# Nanobody variants against the copper chaperone PCu(A)C

An arginine on one strand of the target, the copper chaperone PCu(A)C from Vibrionales, met the starting nanobody with both charge and shape, pairing with a CDR3 aspartate while tyrosines lay against it. All structures and binding outcomes here were computed, with no affinity measurements behind them.

Target sequence: MKLKALALAGLLLTPLAQANNDIMVHDAYARATPPSAVNSAVFTTLMNHSDKDRAIVSATTPAAGKVELHDVIVDGDVMKMRQVQAITIPANGKAVLKPGSLHIMLFDLKSSLKEGEQIKMTLTFANGETQTFDAPVKKVMSGMKKMNHDHH

Starting nanobody: EVQLVESGGGLVQPGGSLTLSCAASGFTFSDYFMAWYRQAPGKKRELVAGIFSDGSTKYMDSVKGRFTISRDNAKNSVYLQMNSLRAEDTAVYYCARYEDPYYGSLSSRPSWGQGTLVTVSS

In silico complex, binder last:
């Protein structure tokens, strides 16, 4: 009776999520919220050190009821956010998730996000791999903070 | 009442520079996304540059490397430094204010200033 041995072999063939360290999360943060806000966003740079395109297809966090991948478009003079199905990280390249562009949108926050806290993010890639990182919550003073660390 | 007052426009030769300013009042300036738009004769108004409350910036491709948007929250002001000006940059430039889209609404319409004319001509 060899049917029971096949189920065990299938389990041993699926540890791929731990074997891929080709994507680095860099400069991740979540926006601090005013007390009444029920939404926020996560920004980061995703660096791909492999020779294959990668893509995130979803994200989750315990901090929010719903998480979507979004981009920003300007239609005439109206600024709109639109959901995207994936964010591609080119081979030997990067994807930059920043305000006004690609981002991870957080809906239905469990509580307001306060500066100095961290939230845990889990990304799911098109190949089924997952990756978890902490995003510090920041309230950045516009203009002054940008010049200090972006070196320009 | 919300007010956005642009200044700094004028006549400049190709290759020259101008600094546009927008003085804001009637709202909590540091909480808003601020932008510069321009409208050339016979064309639709188009986004030139934007700056979020966290200082992150966005530029249209044709002005990258030539224009710099900045803000001074202590002075309730947003600026556009325009370098290496070209005839195609000739337009009325408008300051715009947007509600922050990341906290609530997924879309927003701007409040507008009166505009300042920039003419690039030899």
């Amino acid at each position: 009776m060899k049917l029971k041995a096949l189920a065990l072999a299938g389990l041993l063939l699926t540890p791929l999520a731990q074997a891929n360290n080709d994507i680095m999360v860099h400069d991740a943060y979540a926006r601090a919220t005013p007390p009444s806000a029920v939404n926020s966003a996560v920004f980061t740079t995703l660096m791909n050190h492999s020779d294959k395109d990668r893509a995130i297809v979803s994200a989750t966090t315990p901090a929010a009821g719903k998480v979507e991948l979004h981009d920003v478009i300007v239609d005439g003079d109206v600024m709109k956010m639109r959901q995207v199905q994936a964010i591609t990280i080119p081979a030997n390249g990067k994807a930059v998730l920043k305000p006004g562009s690609l981002h991870i949108m957080l809906f239905d926050l469990k509580s307001s996000l306060k500066e100095g806290e961290q939230i845990k993010m889990t990304l799911t890639f098109a190949n089924g791999e997952t990756q978890t990182f902490d995003a510090p919550v920041k309230k950045v003073m516009s203009g002054m903070k940008k010049m200090n660390h972006d070196h320009h | 009442e919300v007010q956005l007052v642009e200044s700094g426009g004028g006549l400049v030769q190709p290759g020259g520079s101008l600094t546009l300013s927008c003085a804001a009042s009637g709202f909590t300036f540091s909480d808003y996304f601020m932008a510069w738009y321009r409208q050339a004769p016979g064309k639709k108004r188009e986004l030139v540059a934007g700056i979020f409350s966290d200082g992150s910036t966005k530029y249209m491709d044709s002005v990258k490397g030539r224009f710099t948007i900045s803000r001074d929250n202590a002075k309730n002001s947003v600026y556009l430094q325009m370098n290496s000006l070209r005839a195609e940059d000739t337009a009325v430039y408008y300051c715009a204010r947007y509600e922050d889209p990341y906290y609530g609404s997924l879309s927003s319409r701007p409040s507008w200033g009166q505009g300042t004319l920039v003419t690039v001509s030899s």

Numbering is sequential along each chain, not by an antibody scheme. Every change was made in the binder, and each mutant was compared with the reference, the best design up to that point.

## 1. G104D, S108R, P110L

In CDR3, the backbones of G104 and S108 hydrogen-bonded to target N39 and M79, respectively, and P110 rested on target D77. The mutant came out far behind in the prediction. It had no reliable pose, perhaps because larger side chains crowded a closely fitted backbone.

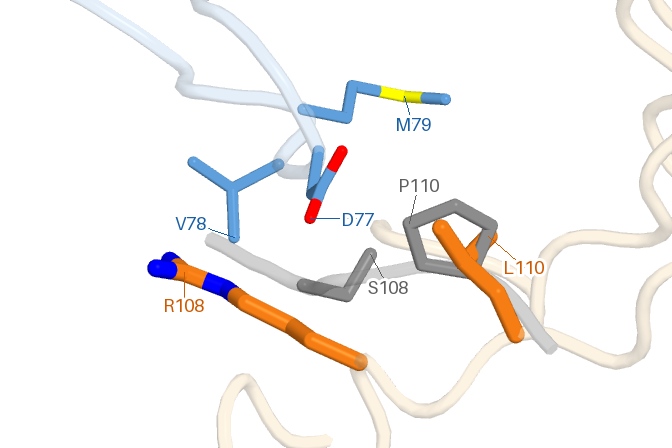
S108R and P110L near target D77, V78 and M79, with old side chains gray, new ones orange and target residues blue. Dashes in these pictures mark polar contacts in a single prediction; some don't hold up in repeat predictions, and the text doesn't count them.

## 2. P101I, Y102D, R109S

Binder P101 touched target M81, Y102 nestled among target R31, A41, F43, M81, P99 and H103, and R109 formed a salt bridge with target D77. These changes were predicted to impair binding. No dependable complex emerged, but placing a carboxylate in that largely nonpolar pocket was plausibly costly.

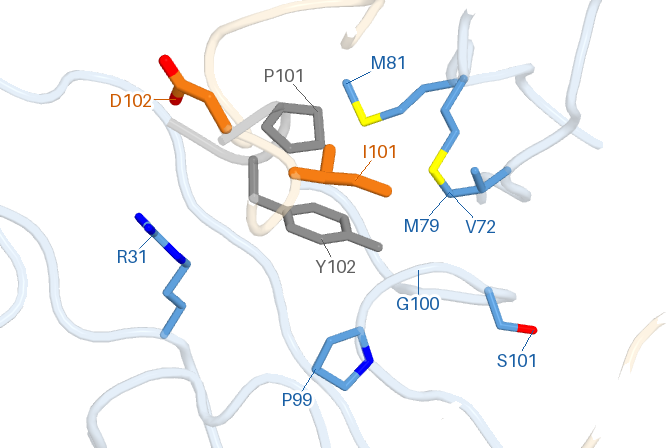
Y102D and P101I beside target R31, M79, M81 and P99.

## 3. Y102I, R109W

Isoleucine replaced the pocket tyrosine, which also hydrogen-bonded to the target G100 backbone, and tryptophan replaced the arginine paired with target D77. A much weaker binder was expected. Its placement was uncertain; hydrophobicity alone may not have substituted for the tyrosine ring or the arginine charge.

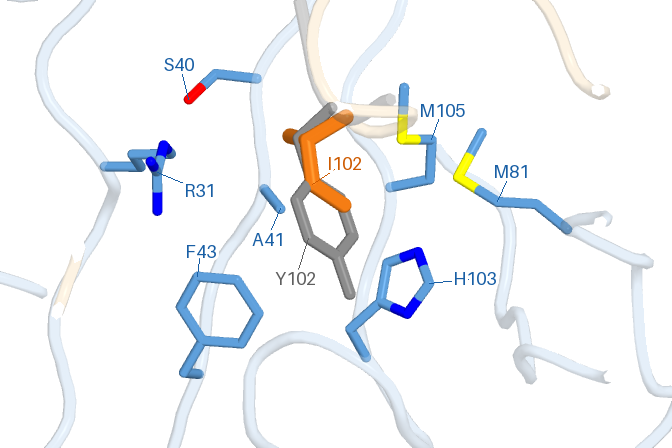
Y102I among target A41, F43, M81 and H103.

## 4. Y98V, S108D

Binder Y98 lay against target M79 and hydrogen-bonded to the target D77 backbone, while S108 paired backbones with M79. This mutant fell behind in the prediction. No trustworthy pose explained why, though the new aspartate may have been repelled by target D77.

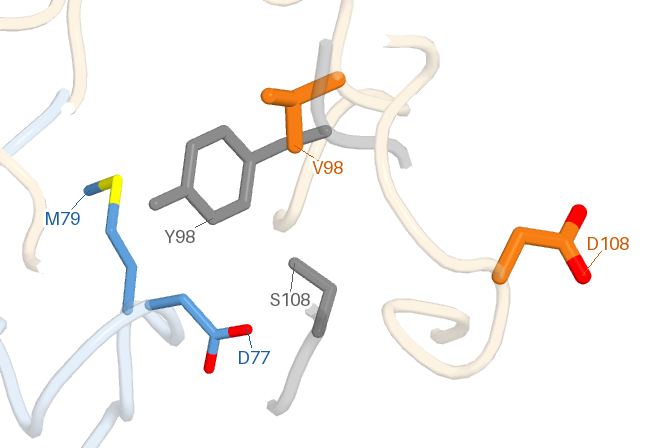
Y98V and S108D near target D77 and M79.

## 5. Y102D, S107E, R109T

Acids replaced Y102 in the pocket and S107 against target K80, and threonine replaced the partner of target D77. The combination was predicted to impair binding severely. The binder found no convincing position, and any attraction to target K80 was presumably outweighed by the other losses.

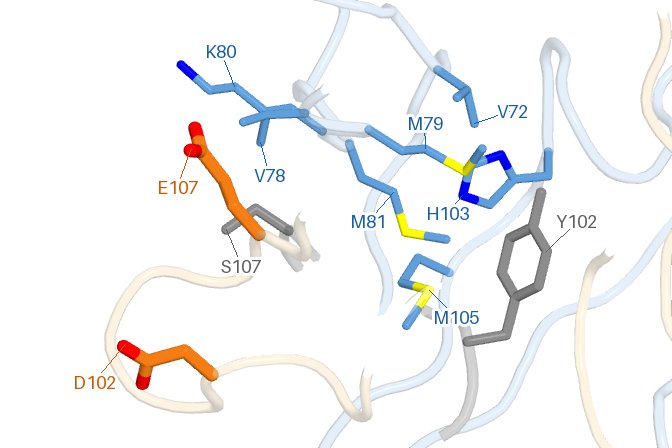
Y102D and S107E, laid onto the reference pose, near target K80, M81 and H103.

## 6. D100W, Y103R

Binder D100 formed the salt bridge with target R31, and Y103 lay across target R31, T33, P34 and A37. The prediction put this mutant far behind. Its contacts were unresolved, but removing an acid and adding a positive charge beside target R31 probably turned attraction into repulsion.

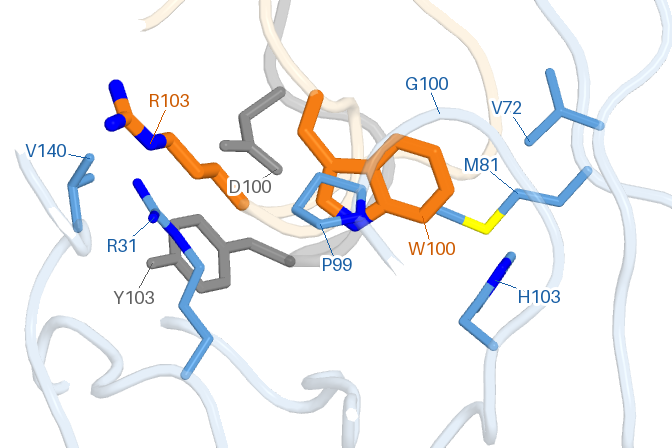
Y103R and D100W with target R31, M81, P99 and H103.

## 7. S53T, Y98L

In CDR2, S53 shared a backbone hydrogen bond with target S142; in CDR3, Y98 contacted target D77 and M79. The pair was predicted to improve binding greatly, and this mutant became the reference.

T53 now leaned on target V140, while L98 only grazed target M79. Binder Y37 gained a hydrogen bond to the target D77 backbone and binder K58 reached M79, although the links from G104 to target N39 and R109 to target D77 disappeared. Threonine's added methyl may have helped, or the smaller leucine may have let the framework settle closer.

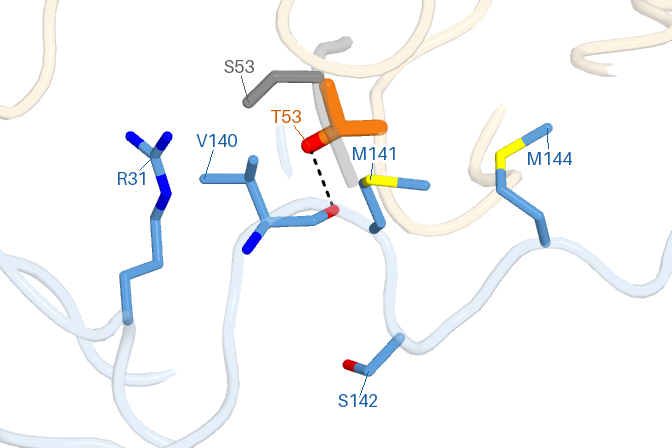
S53T near target R31, V140, M141 and S142.

## 8. S107R, S108A

Binder S107 touched target K80, and S108 held target M79 through packing and a backbone hydrogen bond. The mutant came out ahead in the prediction, and both changes were carried forward.

R107 stretched along target V78 and K80, A108 preserved the serine's contacts, and binder K58 gained packing against target G100 as T53 left target V140. The arginine's long aliphatic stem may have repaid the cost of a like charge near K80.

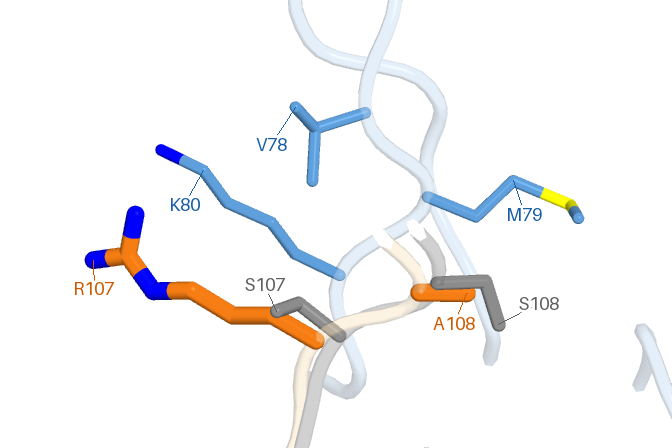
S107R and S108A along target V78, M79 and K80.

## 9. L106M, R107V

Binder L106 sat against target M81 and F107, and R107 against target V78 and K80. Predicted binding was essentially unchanged, so the reference stayed. Both replacements retained that packing, and M106 also reached target H70, but hydrogen bonds from binder Y102 to target S40 and Y103 to target R31 were lost. Gains and losses may have cancelled.

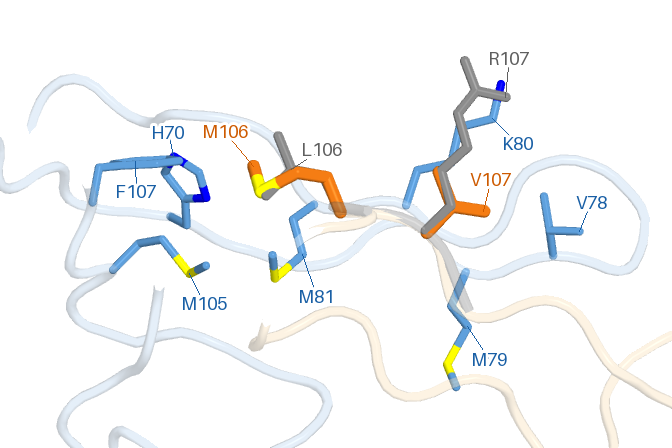
L106M and R107V with target H70, V78, K80, M81 and F107.

## 10. T53S, S105N, P110A

In this reference, T53 bonded backbone to backbone with target S142, S105 had no lasting contact, and P110 touched target D77. The mutant was expected to be a far weaker binder. The pose moved: S53 merely brushed target V140 and M141, A110 came away from the target, and binder T57 lost its hydrogen bond to target K98. Trimming both loops may have loosened their seating.

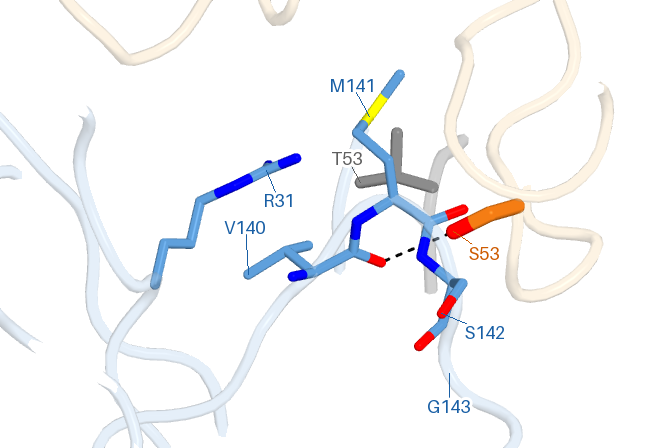
T53S beside target V140, M141 and S142.

## 11. T53Y, E99R, P101F

Binder T53 made its backbone bond to target S142, E99 had no steady partner, and P101 touched target M81. These changes were predicted to improve binding and entered the reference.

Y53 kept the backbone bond, packed against target R31, F43, P99 and V140, and hydrogen-bonded to target Y29, which binder D54 released. F101 covered target V72, M79 and M81, while R99 remained unengaged. The rings probably helped by covering more nonpolar surface, though neither was tested alone.

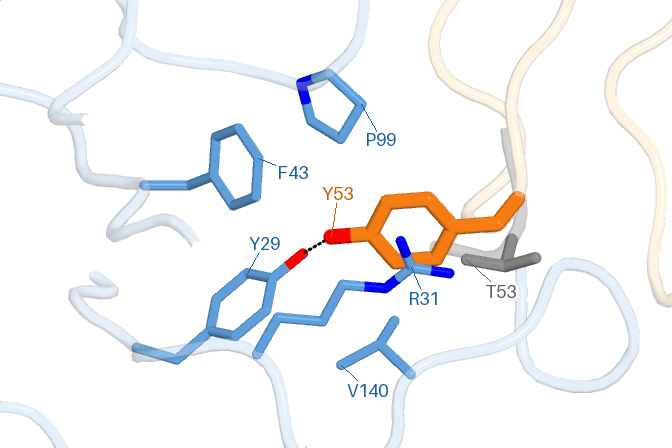
T53Y among target Y29, R31, F43, P99 and V140.

## 12. S56G, T57S, D100G

Binder S56 touched target P99, the T57 backbone bonded to target K98, and D100 paired with target R31. In the prediction, the mutant dropped far behind. It could not be placed reliably; the missing salt bridge and the flexibility of glycine were both plausible causes.

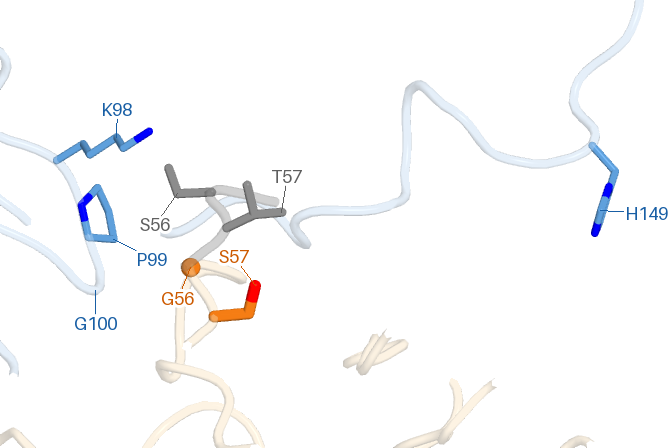
S56G and T57S near target K98, P99 and G100.

## 13. Y53F, Y102A

Binder Y53 hydrogen-bonded to target Y29, and Y102 filled the pocket by target A41, F43 and H103. Replacing both was predicted to impair binding sharply. F53 kept its packing without the hydrogen bonds, A102 touched only target R31, and binder Y103 lost hold of target A32 and T33. The emptied pocket seemed the likelier cause, but the effects were not separated.

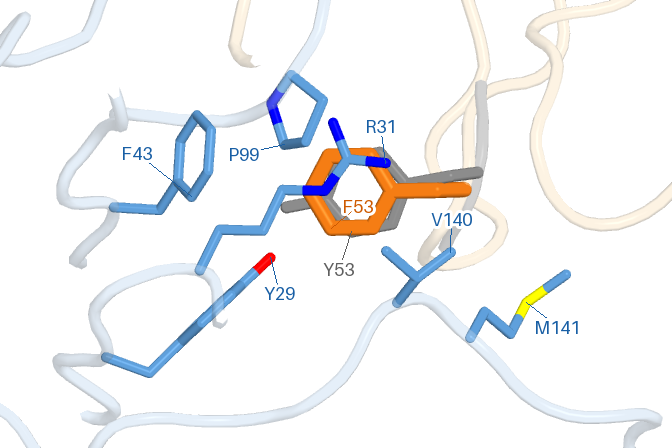
Y53F with target Y29, R31, F43 and V140.

## 14. Y103F, R109K

Besides packing, binder Y103 hydrogen-bonded to target R31 and the backbones of A32, V38 and N39. R109 was again paired with target D77 in this reference. The mutant came out about level in the prediction and was not kept. The hydrogen bonds and salt bridge vanished while both residues retained their packing, suggesting that those polar contacts added little net benefit.

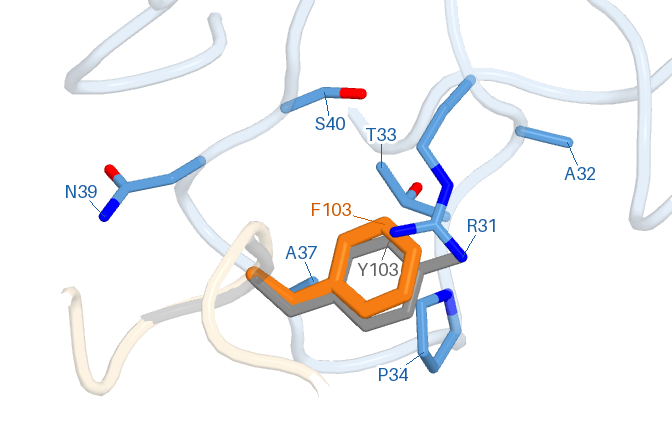
Y103F against target R31, T33, P34 and A37.

## 15. T57S, Y102N

Binder T57 bonded through its backbone to target K98, and Y102 occupied the pocket. A much weaker binder was expected from these changes. No clear pose was found, and asparagine was probably too small and polar to stand in for the ring, although T57S may have contributed.

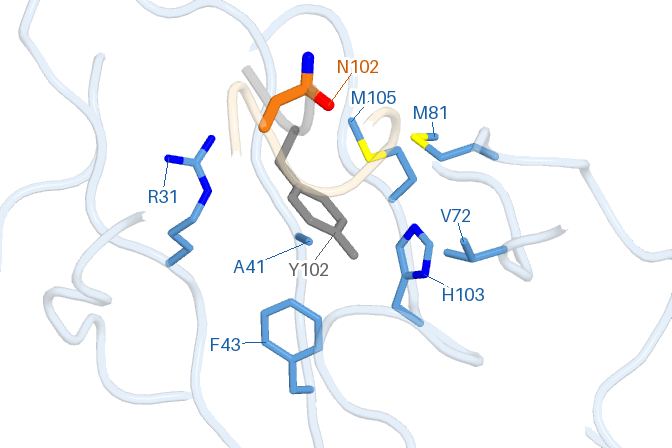
Y102N among target A41, F43, M81 and H103.

## 16. S30N, F52S, D100N

In CDR1, S30 skimmed target M141; binder F52 covered target M79, P99 and G100, and D100 paired with target R31. The mutant came out far behind in the prediction. Its binding geometry was unsettled, plausibly because aromatic packing and a charge pair were removed together.

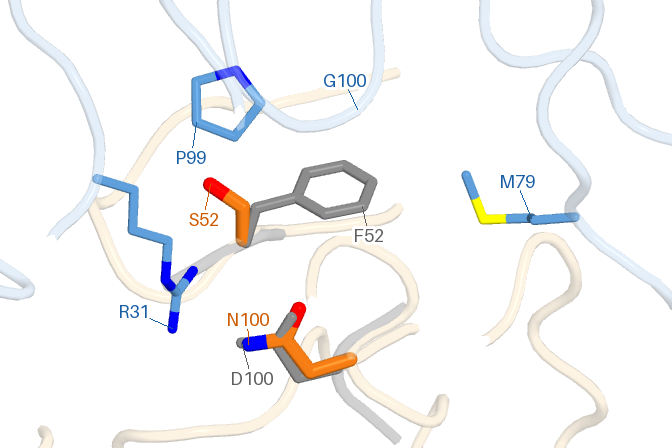
F52S and D100N near target R31, M79, P99 and G100.

## The resulting design and what the target favored

Mutant 11 was the best overall, carrying S53Y, Y98L, E99R, P101F, S107R and S108A relative to the start. It was expected to be a far stronger binder than the starting nanobody, and its interface was modelled with confidence.

Final nanobody: EVQLVESGGGLVQPGGSLTLSCAASGFTFSDYFMAWYRQAPGKKRELVAGIFYDGSTKYMDSVKGRFTISRDNAKNSVYLQMNSLRAEDTAVYYCARLRDFYYGSLRARPSWGQGTLVTVSS

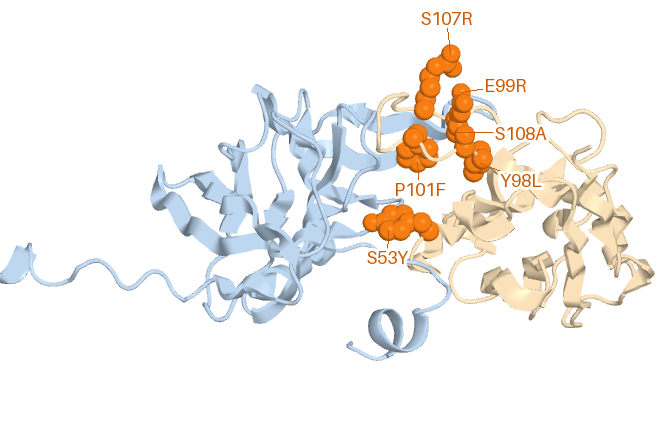
The final complex, with the target pale blue, the binder pale orange and side chains that differ from the start as orange spheres.

Because changes always came in groups, preferences at single positions remain inferences. The predictions favored an aromatic core on the binder: Y102 in the pocket by target F43, Y53 between target Y29 and V140, and F52 and F101 around target M79. Beside target R31, they favored aspartate at binder position 100 and a ring, tyrosine or phenylalanine, at 103.

Along target D77 to M81, the favored binder had leucine at 98, a small residue at 108 and proline at 110, with 106 and 108 pairing backbones with the target. Methionine at 106, valine at 107 and lysine at 109 were tolerated.

The predictions argued against combinations that removed the ring at binder position 52 or 102, removed the acid at 100, placed charged side chains at 103, 104 or 108, or trimmed CDR2.